How do you grip a protein surface where greasy and charged side chains sit shoulder to shoulder? A binder has to cover the hydrocarbon while leaving each nearby charge with either water or a partner. That is the problem posed by this mostly helical site on an RNA polymerase sigma-70 region 4 domain-containing protein from an Oscillospiraceae bacterium.

The target sequence: MTEKKVLSEDIKKVEEYLKGYSLNRKLVELEKYEKEYFGGDEAEWEQELPAELPLARVRMFEIRHFVMGLENCEEKLLLYYHYIKGESMENCAELLGVSRSTAYRIKDRALSLAARSYAVS

The starting design, an 89-residue minibinder: GEEEEEEEEEEMVKLSSKQLKVLAKILSIFEKFASNNEELMKIAKEIPKLLKKFMKAYKKGEKVSKKEYKKLIKLIEKFFEIDEEAEEQ

Predicted structure:
Amino acid sequence: MTEKKVLSEDIKKVEEYLKGYSLNRKLVELEKYEKEYFGGDEAEWEQELPAELPLARVRMFEIRHFVMGLENCEEKLLLYYHYIKGESMENCAELLGVSRSTAYRIKDRALSLAARSYAVS
Amino acid sequence: GEEEEEEEEEEMVKLSSKQLKVLAKILSIFEKFASNNEELMKIAKEIPKLLKKFMKAYKKGEKVSKKEYKKLIKLIEKFFEIDEEAEEQ
Repeated sequence: MTEKKVLSEDIKKVEEYLKGYSLNRKLVELEKYEKEYFGGDEAEWEQELPAELPLARVRMFEIRHFVMGLENCEEKLLLYYHYIKGESMENCAELLGVSRSTAYRIKDRALSLAARSYAVS
Repeated sequence: GEEEEEEEEEEMVKLSSKQLKVLAKILSIFEKFASNNEELMKIAKEIPKLLKKFMKAYKKGEKVSKKEYKKLIKLIEKFFEIDEEAEEQ
């Protein structure tokens, strides 16, 4: 019982969490586009206290630093390159100096590591 | 003219539970934050002081300055922009 096994459902949850980085980045980019297109200081979008924009940035910050807080260097770097920087798995393998098959094994271990950290947080 | 929201500085508002939830989450981030970037650390030390002020006002049922809240949000956005730039370099 001291060895907690990572369930496939837990791995799916943490991967979905990590994929949230690019989704929130797109929200931030859309807000910047709307600001430039509409002049930025439209009274109507400022009439309520701004909560949604900081939340997207908070989520990006949390995801990015969750990855950077992992202790396993190779696994941390793979998650960073793939989910934060958006690199293909083939490019991740090249960046890490490993074979493609090794990169996929690193991804599996990285997601299992992340799932344990995510469940405790 | 005088659309600088000077009347908003006199405007006092009560924070919602949604806004407090966001502020509390941000406070927890800054309590854990450590960086070699001196600019980020300077900002990271200032933001919790303001967050705790607003959270204290909420607990007492007191209103807060709308203008001060907007300034806090802009400071938080500045922090995240600097942090994101540092990561992309």

Every structure and outcome here is computed, and nothing about binding has been measured.

At the start, the binder's helix 1 lays Ile26, Ile29 and Phe33 across target Val58 and Phe61. Helix 3 adds Phe79 and Phe80 to that patch, and its Glu81 and Asp83 pair with target Arg57 and Arg64. A script picks the swaps and applies them to the current lead, the best design so far.

K25E/E77S underperforms the starting design in silico by a wide margin. Binder Lys25 originally rests on target Val58 and forms a salt bridge with Glu62, while binder Glu77 only grazes target Leu53 and Arg57. The variant has no reliably predicted binding arrangement, so its contacts cannot tell us which swap is responsible.

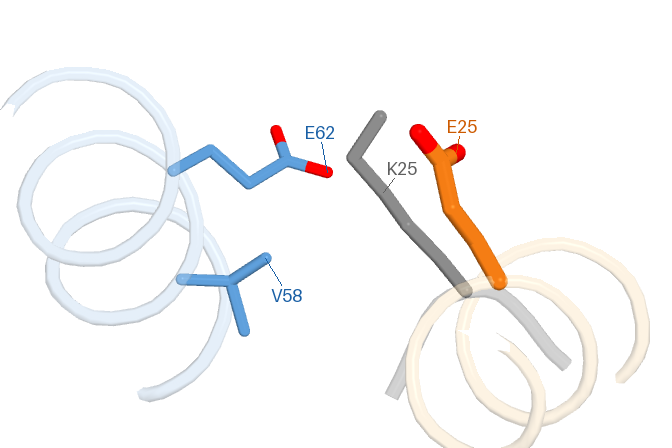
K25E overlaid on the earlier pose near target Val58 and Glu62, with the old side chain gray, the new one orange and target residues blue. In every panel, a dashed line is a polar contact in that particular model; the text counts only contacts that most of the models share.

For E5K/F80L, the predicted effect is positive, and the variant becomes the current lead. Binder position 5 lies in a loop with no lasting hold on the target. On helix 3, Leu80 keeps the old phenylalanine's contacts with target Arg57 and Phe61 but gives up Val58. Binder Phe30 now reaches that valine, and binder Ile26 meets target Leu55. A smaller side chain may let helix 1 settle in, though neither swap is tested alone.

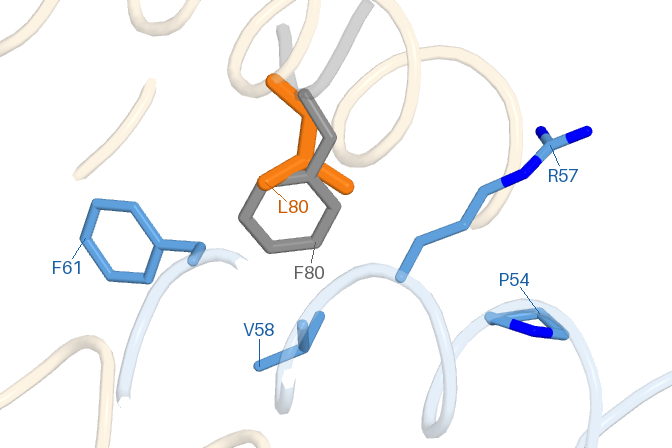
F80L among target Pro54, Arg57, Val58 and Phe61.

G1S/E88A is predicted to be tolerated, with no real gain, so the current lead stays. Both positions sit in loops at the binder's ends, and neither engages the target consistently before or after.

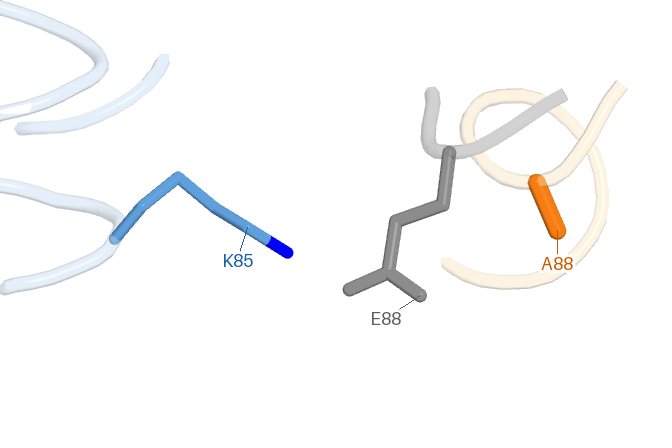
E88A shown with target Lys85.

K25E/E87M comes out about level in silico and is not kept. In the current lead, binder Lys25 leans on target Leu55. Glutamate preserves that contact and adds a salt bridge to target Arg59. On helix 3, Met87 stays against target Arg64 and extends to His65 and Met68. Extra contacts do not automatically make a better design.

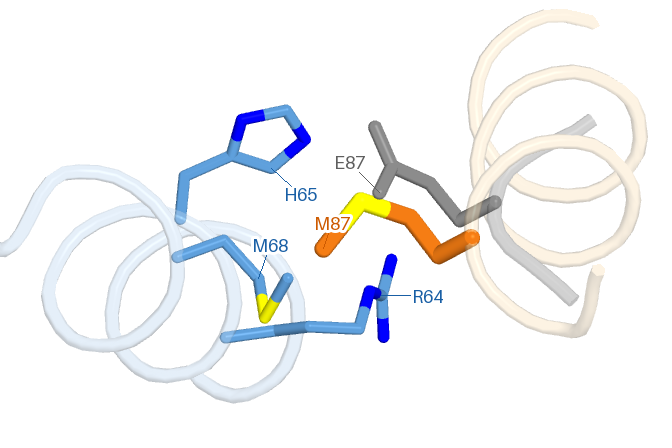
E87M beside target Arg64, His65 and Met68.

V22S/E84V is predicted to be damaging. Binder Val22, on helix 1, nestles against target Ala51, Glu52 and Leu55, whereas serine only brushes Leu53 and Leu55. Binder position 84 loses a marginal contact with target Arg64. The binder also shifts, and its Val13 and Gln19 let go of target Leu49. A plausible reading is that a hydroxyl, which is costly to pull out of water, suits this largely nonpolar spot poorly.

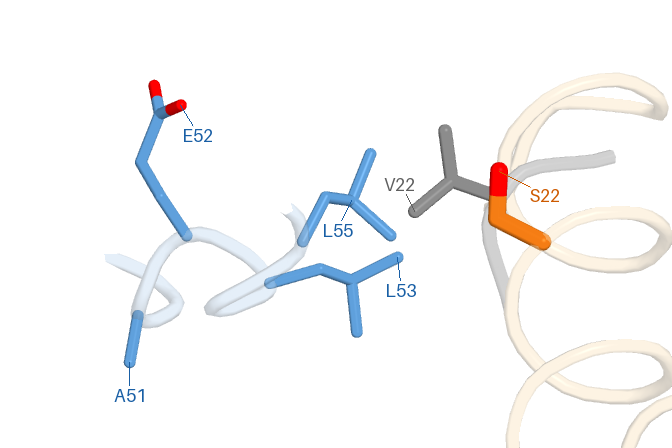
V22S with target Ala51, Glu52, Leu53 and Leu55.

With E4D/K18I/F30L, the predicted effect is negative. Binder loop position 4 remains unengaged, and Ile18 loses the lysine's faint contact with target Glu52. Binder Leu30 keeps target Val58 and adds Phe61, while binder Leu80 picks up Val58 too. These contacts do not explain the decline.

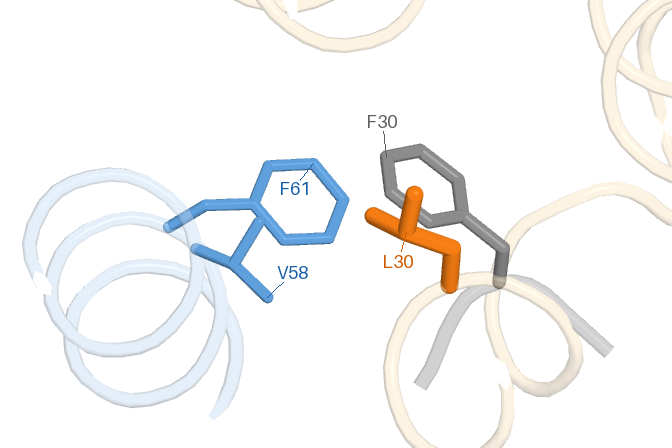
F30L next to target Val58 and Phe61.

E8Y/V22A/I26M outperforms the current lead in silico and replaces it. Binder loop position 8 makes no stable contact either way. On helix 1, Ala22 retains target Ala51 and Leu55 but releases Glu52, which binder Lys18 now rests against. Where binder Ile26 reaches only target Leu55, the longer, flexible Met26 spans Pro54, Leu55 and Val58. Positions 22 and 26 are one helical turn apart, so shrinking one while lengthening the other may improve their joint fit.

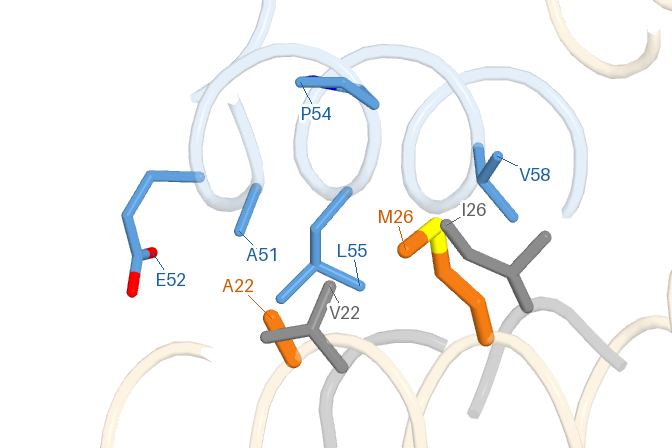
I26M and V22A facing target Ala51, Glu52, Pro54, Leu55 and Val58.

The pair F33Y/D83E is predicted to be severely damaging. With its added hydroxyl, binder residue 33 leaves target Phe61 and hydrogen-bonds to His65. Binder Glu83 keeps the aspartate's polar links to target Arg64 and His65, but it too comes off Phe61. The binder moves, losing contacts with target Leu49 and the salt bridge from its own Glu87 to target Arg64. The new hydrogen bond seems a poor trade for covering an aromatic ring.

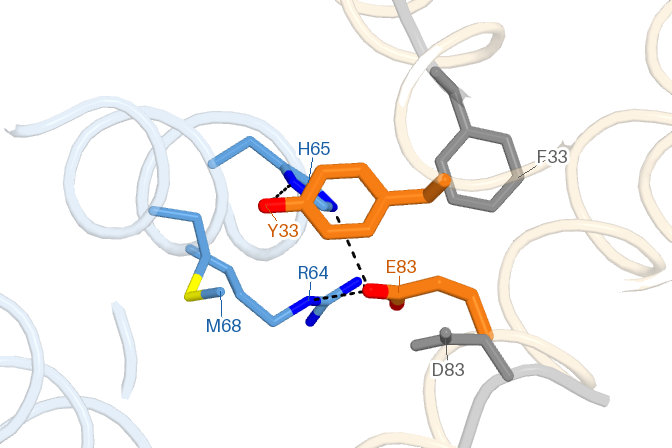
D83E and F33Y near target Arg64, His65 and Met68, with the old binder superimposed on the new pose.

I29R/K66H has a strongly negative predicted effect. Binder Ile29 sits centrally, against target Val58, Phe61 and Glu62, and binder Lys66 on helix 3 pairs with target Glu48 while touching Leu49. The variant cannot be placed on the target with confidence. Putting a charge into the hydrophobic patch and removing a salt bridge are both plausible causes.

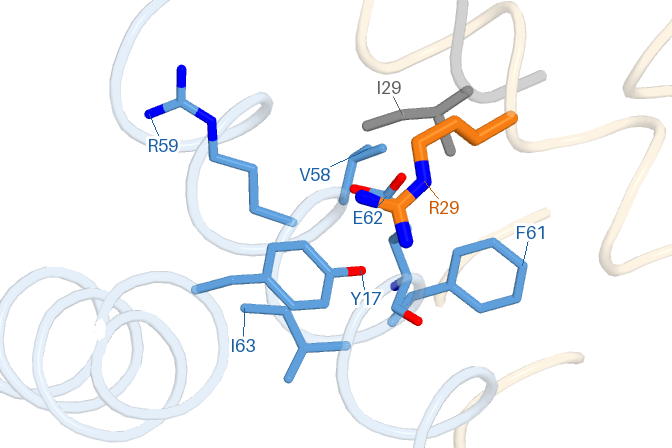
I29R overlaid on the earlier pose, with target Tyr17, Val58, Arg59, Phe61, Glu62 and Ile63.

I29V/F79W underperforms in silico. Binder Val29 still meets target Val58, Phe61 and Glu62, and binder Trp79 still meets Phe61, so the partners offer no explanation. Perhaps valine, one carbon smaller, fills the space less well, or tryptophan is too bulky.

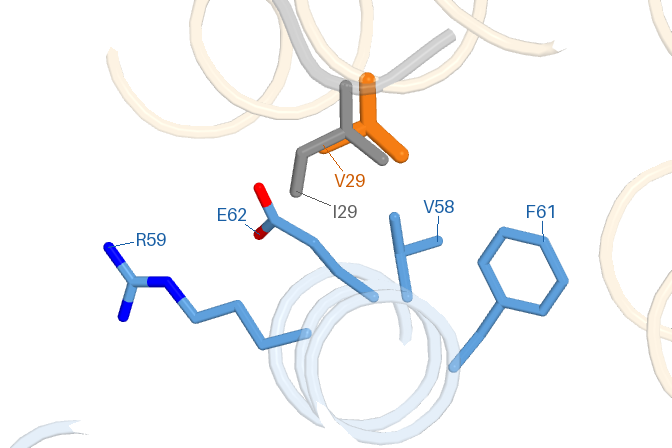
I29V with target Val58, Arg59, Phe61 and Glu62.

For M26A/F30V/Y69W, the predicted effect is large and negative. Two swaps trim the binder side chains that cover target Pro54, Leu55 and Val58. The third replaces binder Tyr69 on helix 3, which lies along target loop residues Leu49 and Pro50 and hydrogen-bonds to the proline's backbone. No trustworthy complex emerges, possibly because both helices lose their footing at once.

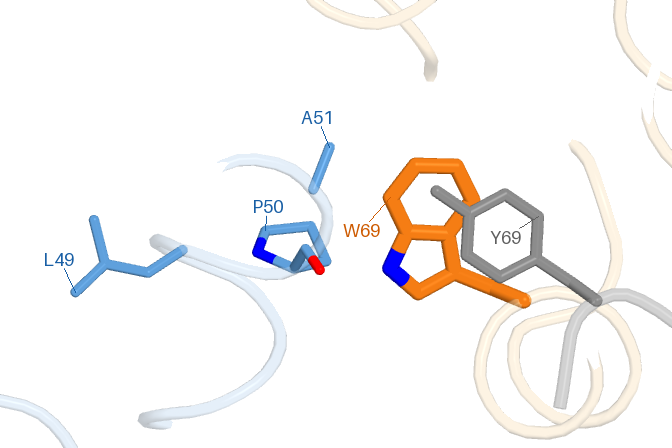
Y69W by target Leu49, Pro50 and Ala51.

K25W/M26V/F33L underperforms badly in silico. Binder Trp25 spreads over target Leu55, Val58 and Arg59, and binder Leu33 touches target Phe61 and His65. Binder Val26, however, keeps only Val58 of the methionine's target partners, and binder Lys18 and Gln19 lose their contacts around the target loop. Added bulk nearby apparently cannot make up for those losses.

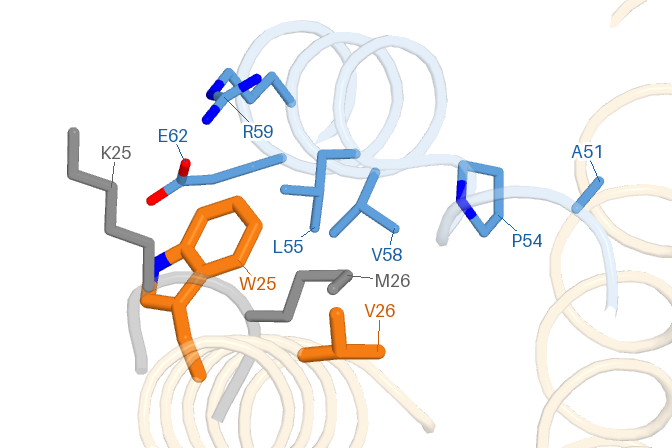
K25W and M26V across from target Ala51, Pro54, Leu55, Val58, Arg59 and Glu62.

K18A/Q19L/F79Y is predicted to be highly damaging. Binder Gln19 hydrogen-bonds to the backbone of target Leu49, which a leucine side chain cannot do. In a shifted complex, Leu19 lies on target Pro54 and Leu55 instead, and binder Ala18 no longer reaches target Glu52. Binder Tyr79 stays on target Phe61. The glutamine may help hold helix 1 in register, although three simultaneous swaps leave that uncertain.

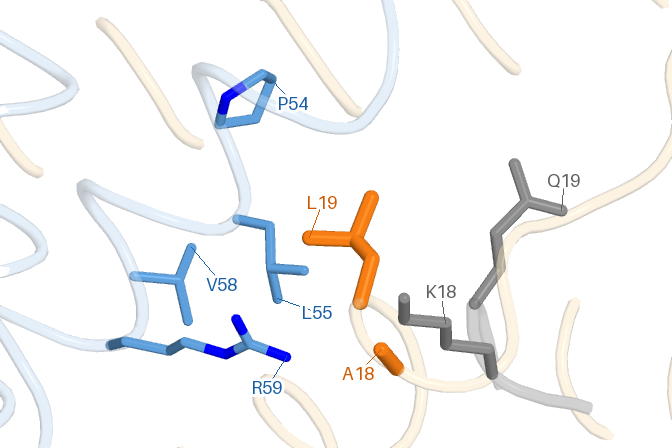
Q19L and K18A near target Pro54, Leu55, Val58 and Arg59, with the old binder superimposed on the new pose.

K25E/E81D is predicted to be advantageous and becomes the current lead. Binder Glu25 again keeps target Leu55 and pairs with Arg59. Binder Glu81 has no persistent contact by this stage, but the shorter Asp81 forms a salt bridge with target Arg57, as does binder Glu84. Binder Phe33 also gains target Glu62 and His65. Matching acids to arginines probably helps, yet K25E has now appeared in a much worse, a level and a better variant, so it cannot take the credit alone.

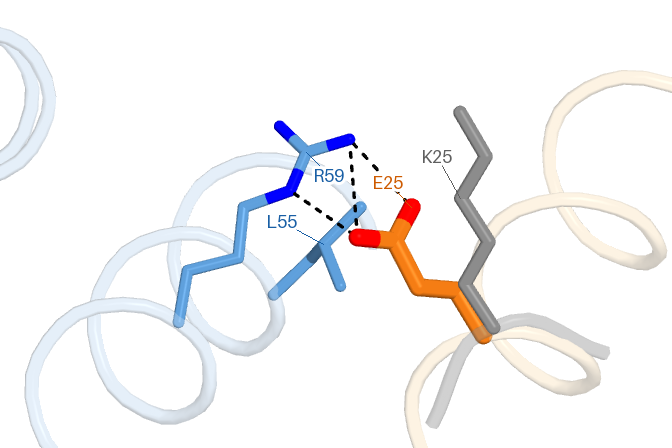
K25E alongside target Leu55 and Arg59.

The predicted effect of E25D/M26L/E77D is sharply negative. Binder Asp25 still pairs with target Arg59 but loses Leu55, and binder Asp77 gains a salt bridge to target Arg57. Binder Leu26 exchanges target Pro54 for Leu53, while binder Ala22 comes away from target Ala51. Disturbed packing along helix 1 may outweigh the extra charge pair.

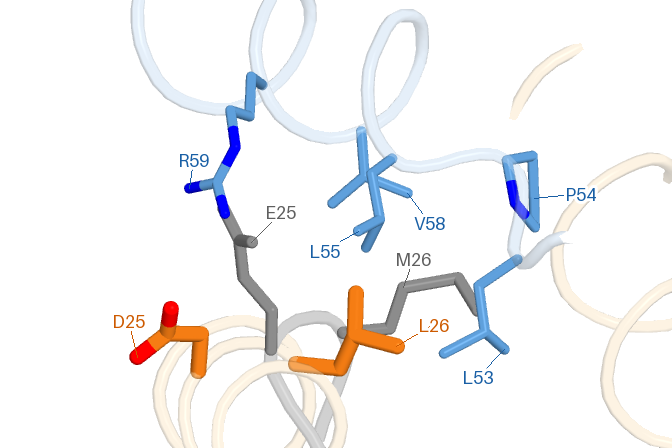
M26L and E25D with target Leu53, Pro54, Leu55, Val58 and Arg59.

M26L/I29L/K70Q greatly underperforms the current lead in silico. Binder Leu26 holds only target Val58, and binder Leu29 loses target Val58 and Arg59. Position 70 on helix 3 gives up just a glancing contact with target Glu48. The binder repositions, with its Ala22 and Glu25 leaving target Leu55. Leucine is hydrophobic like the residues it replaces, which suggests that shape matters here too.

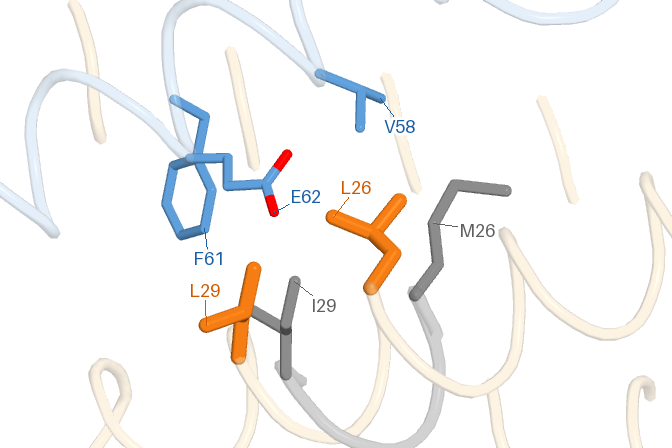
I29L and M26L near target Val58, Phe61 and Glu62, with the old binder superimposed on the new pose.

The best design overall carries E5K/E8Y/V22A/K25E/I26M/F80L/E81D. It far outperforms the start in silico, and its interface is predicted with confidence.

Its sequence: GEEEKEEYEEEMVKLSSKQLKALAEMLSIFEKFASNNEELMKIAKEIPKLLKKFMKAYKKGEKVSKKEYKKLIKLIEKFLDIDEEAEEQ

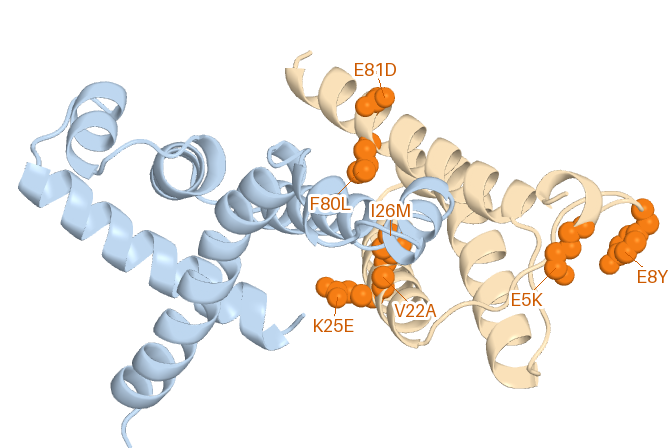
The whole final complex, with the target pale blue, the binder pale orange and side chains that differ from the start as orange spheres.

The predictions favor a closely fitted hydrophobic cover for target Pro54, Leu55, Val58 and Phe61. On the binder's helix 1, that means a small nonpolar residue at 22, a flexible methionine at 26, isoleucine at 29 and phenylalanines at 30 and 33. Helix 3 completes the cover with Ile73, Phe79 and Leu80.

Around that core, they favor polar partners. Binder Gln19 and Tyr69 hydrogen-bond to the backbone of the target loop, and binder Lys66 pairs with target Glu48. Binder acids meet the target's arginines: Glu25 for Arg59, Asp81 and Glu84 for Arg57, and Asp83 and Glu87 for Arg64.

Because the swaps come in groups, the warnings are inferences. The predictions disfavor variants that bring a hydroxyl or charge to binder positions 22, 29 or 33, shorten or reshape Met26 and Ile29, or replace the residues that bond to the loop backbone. On this target, a new salt bridge looks worth having only when the hydrophobic fit beside it stays intact.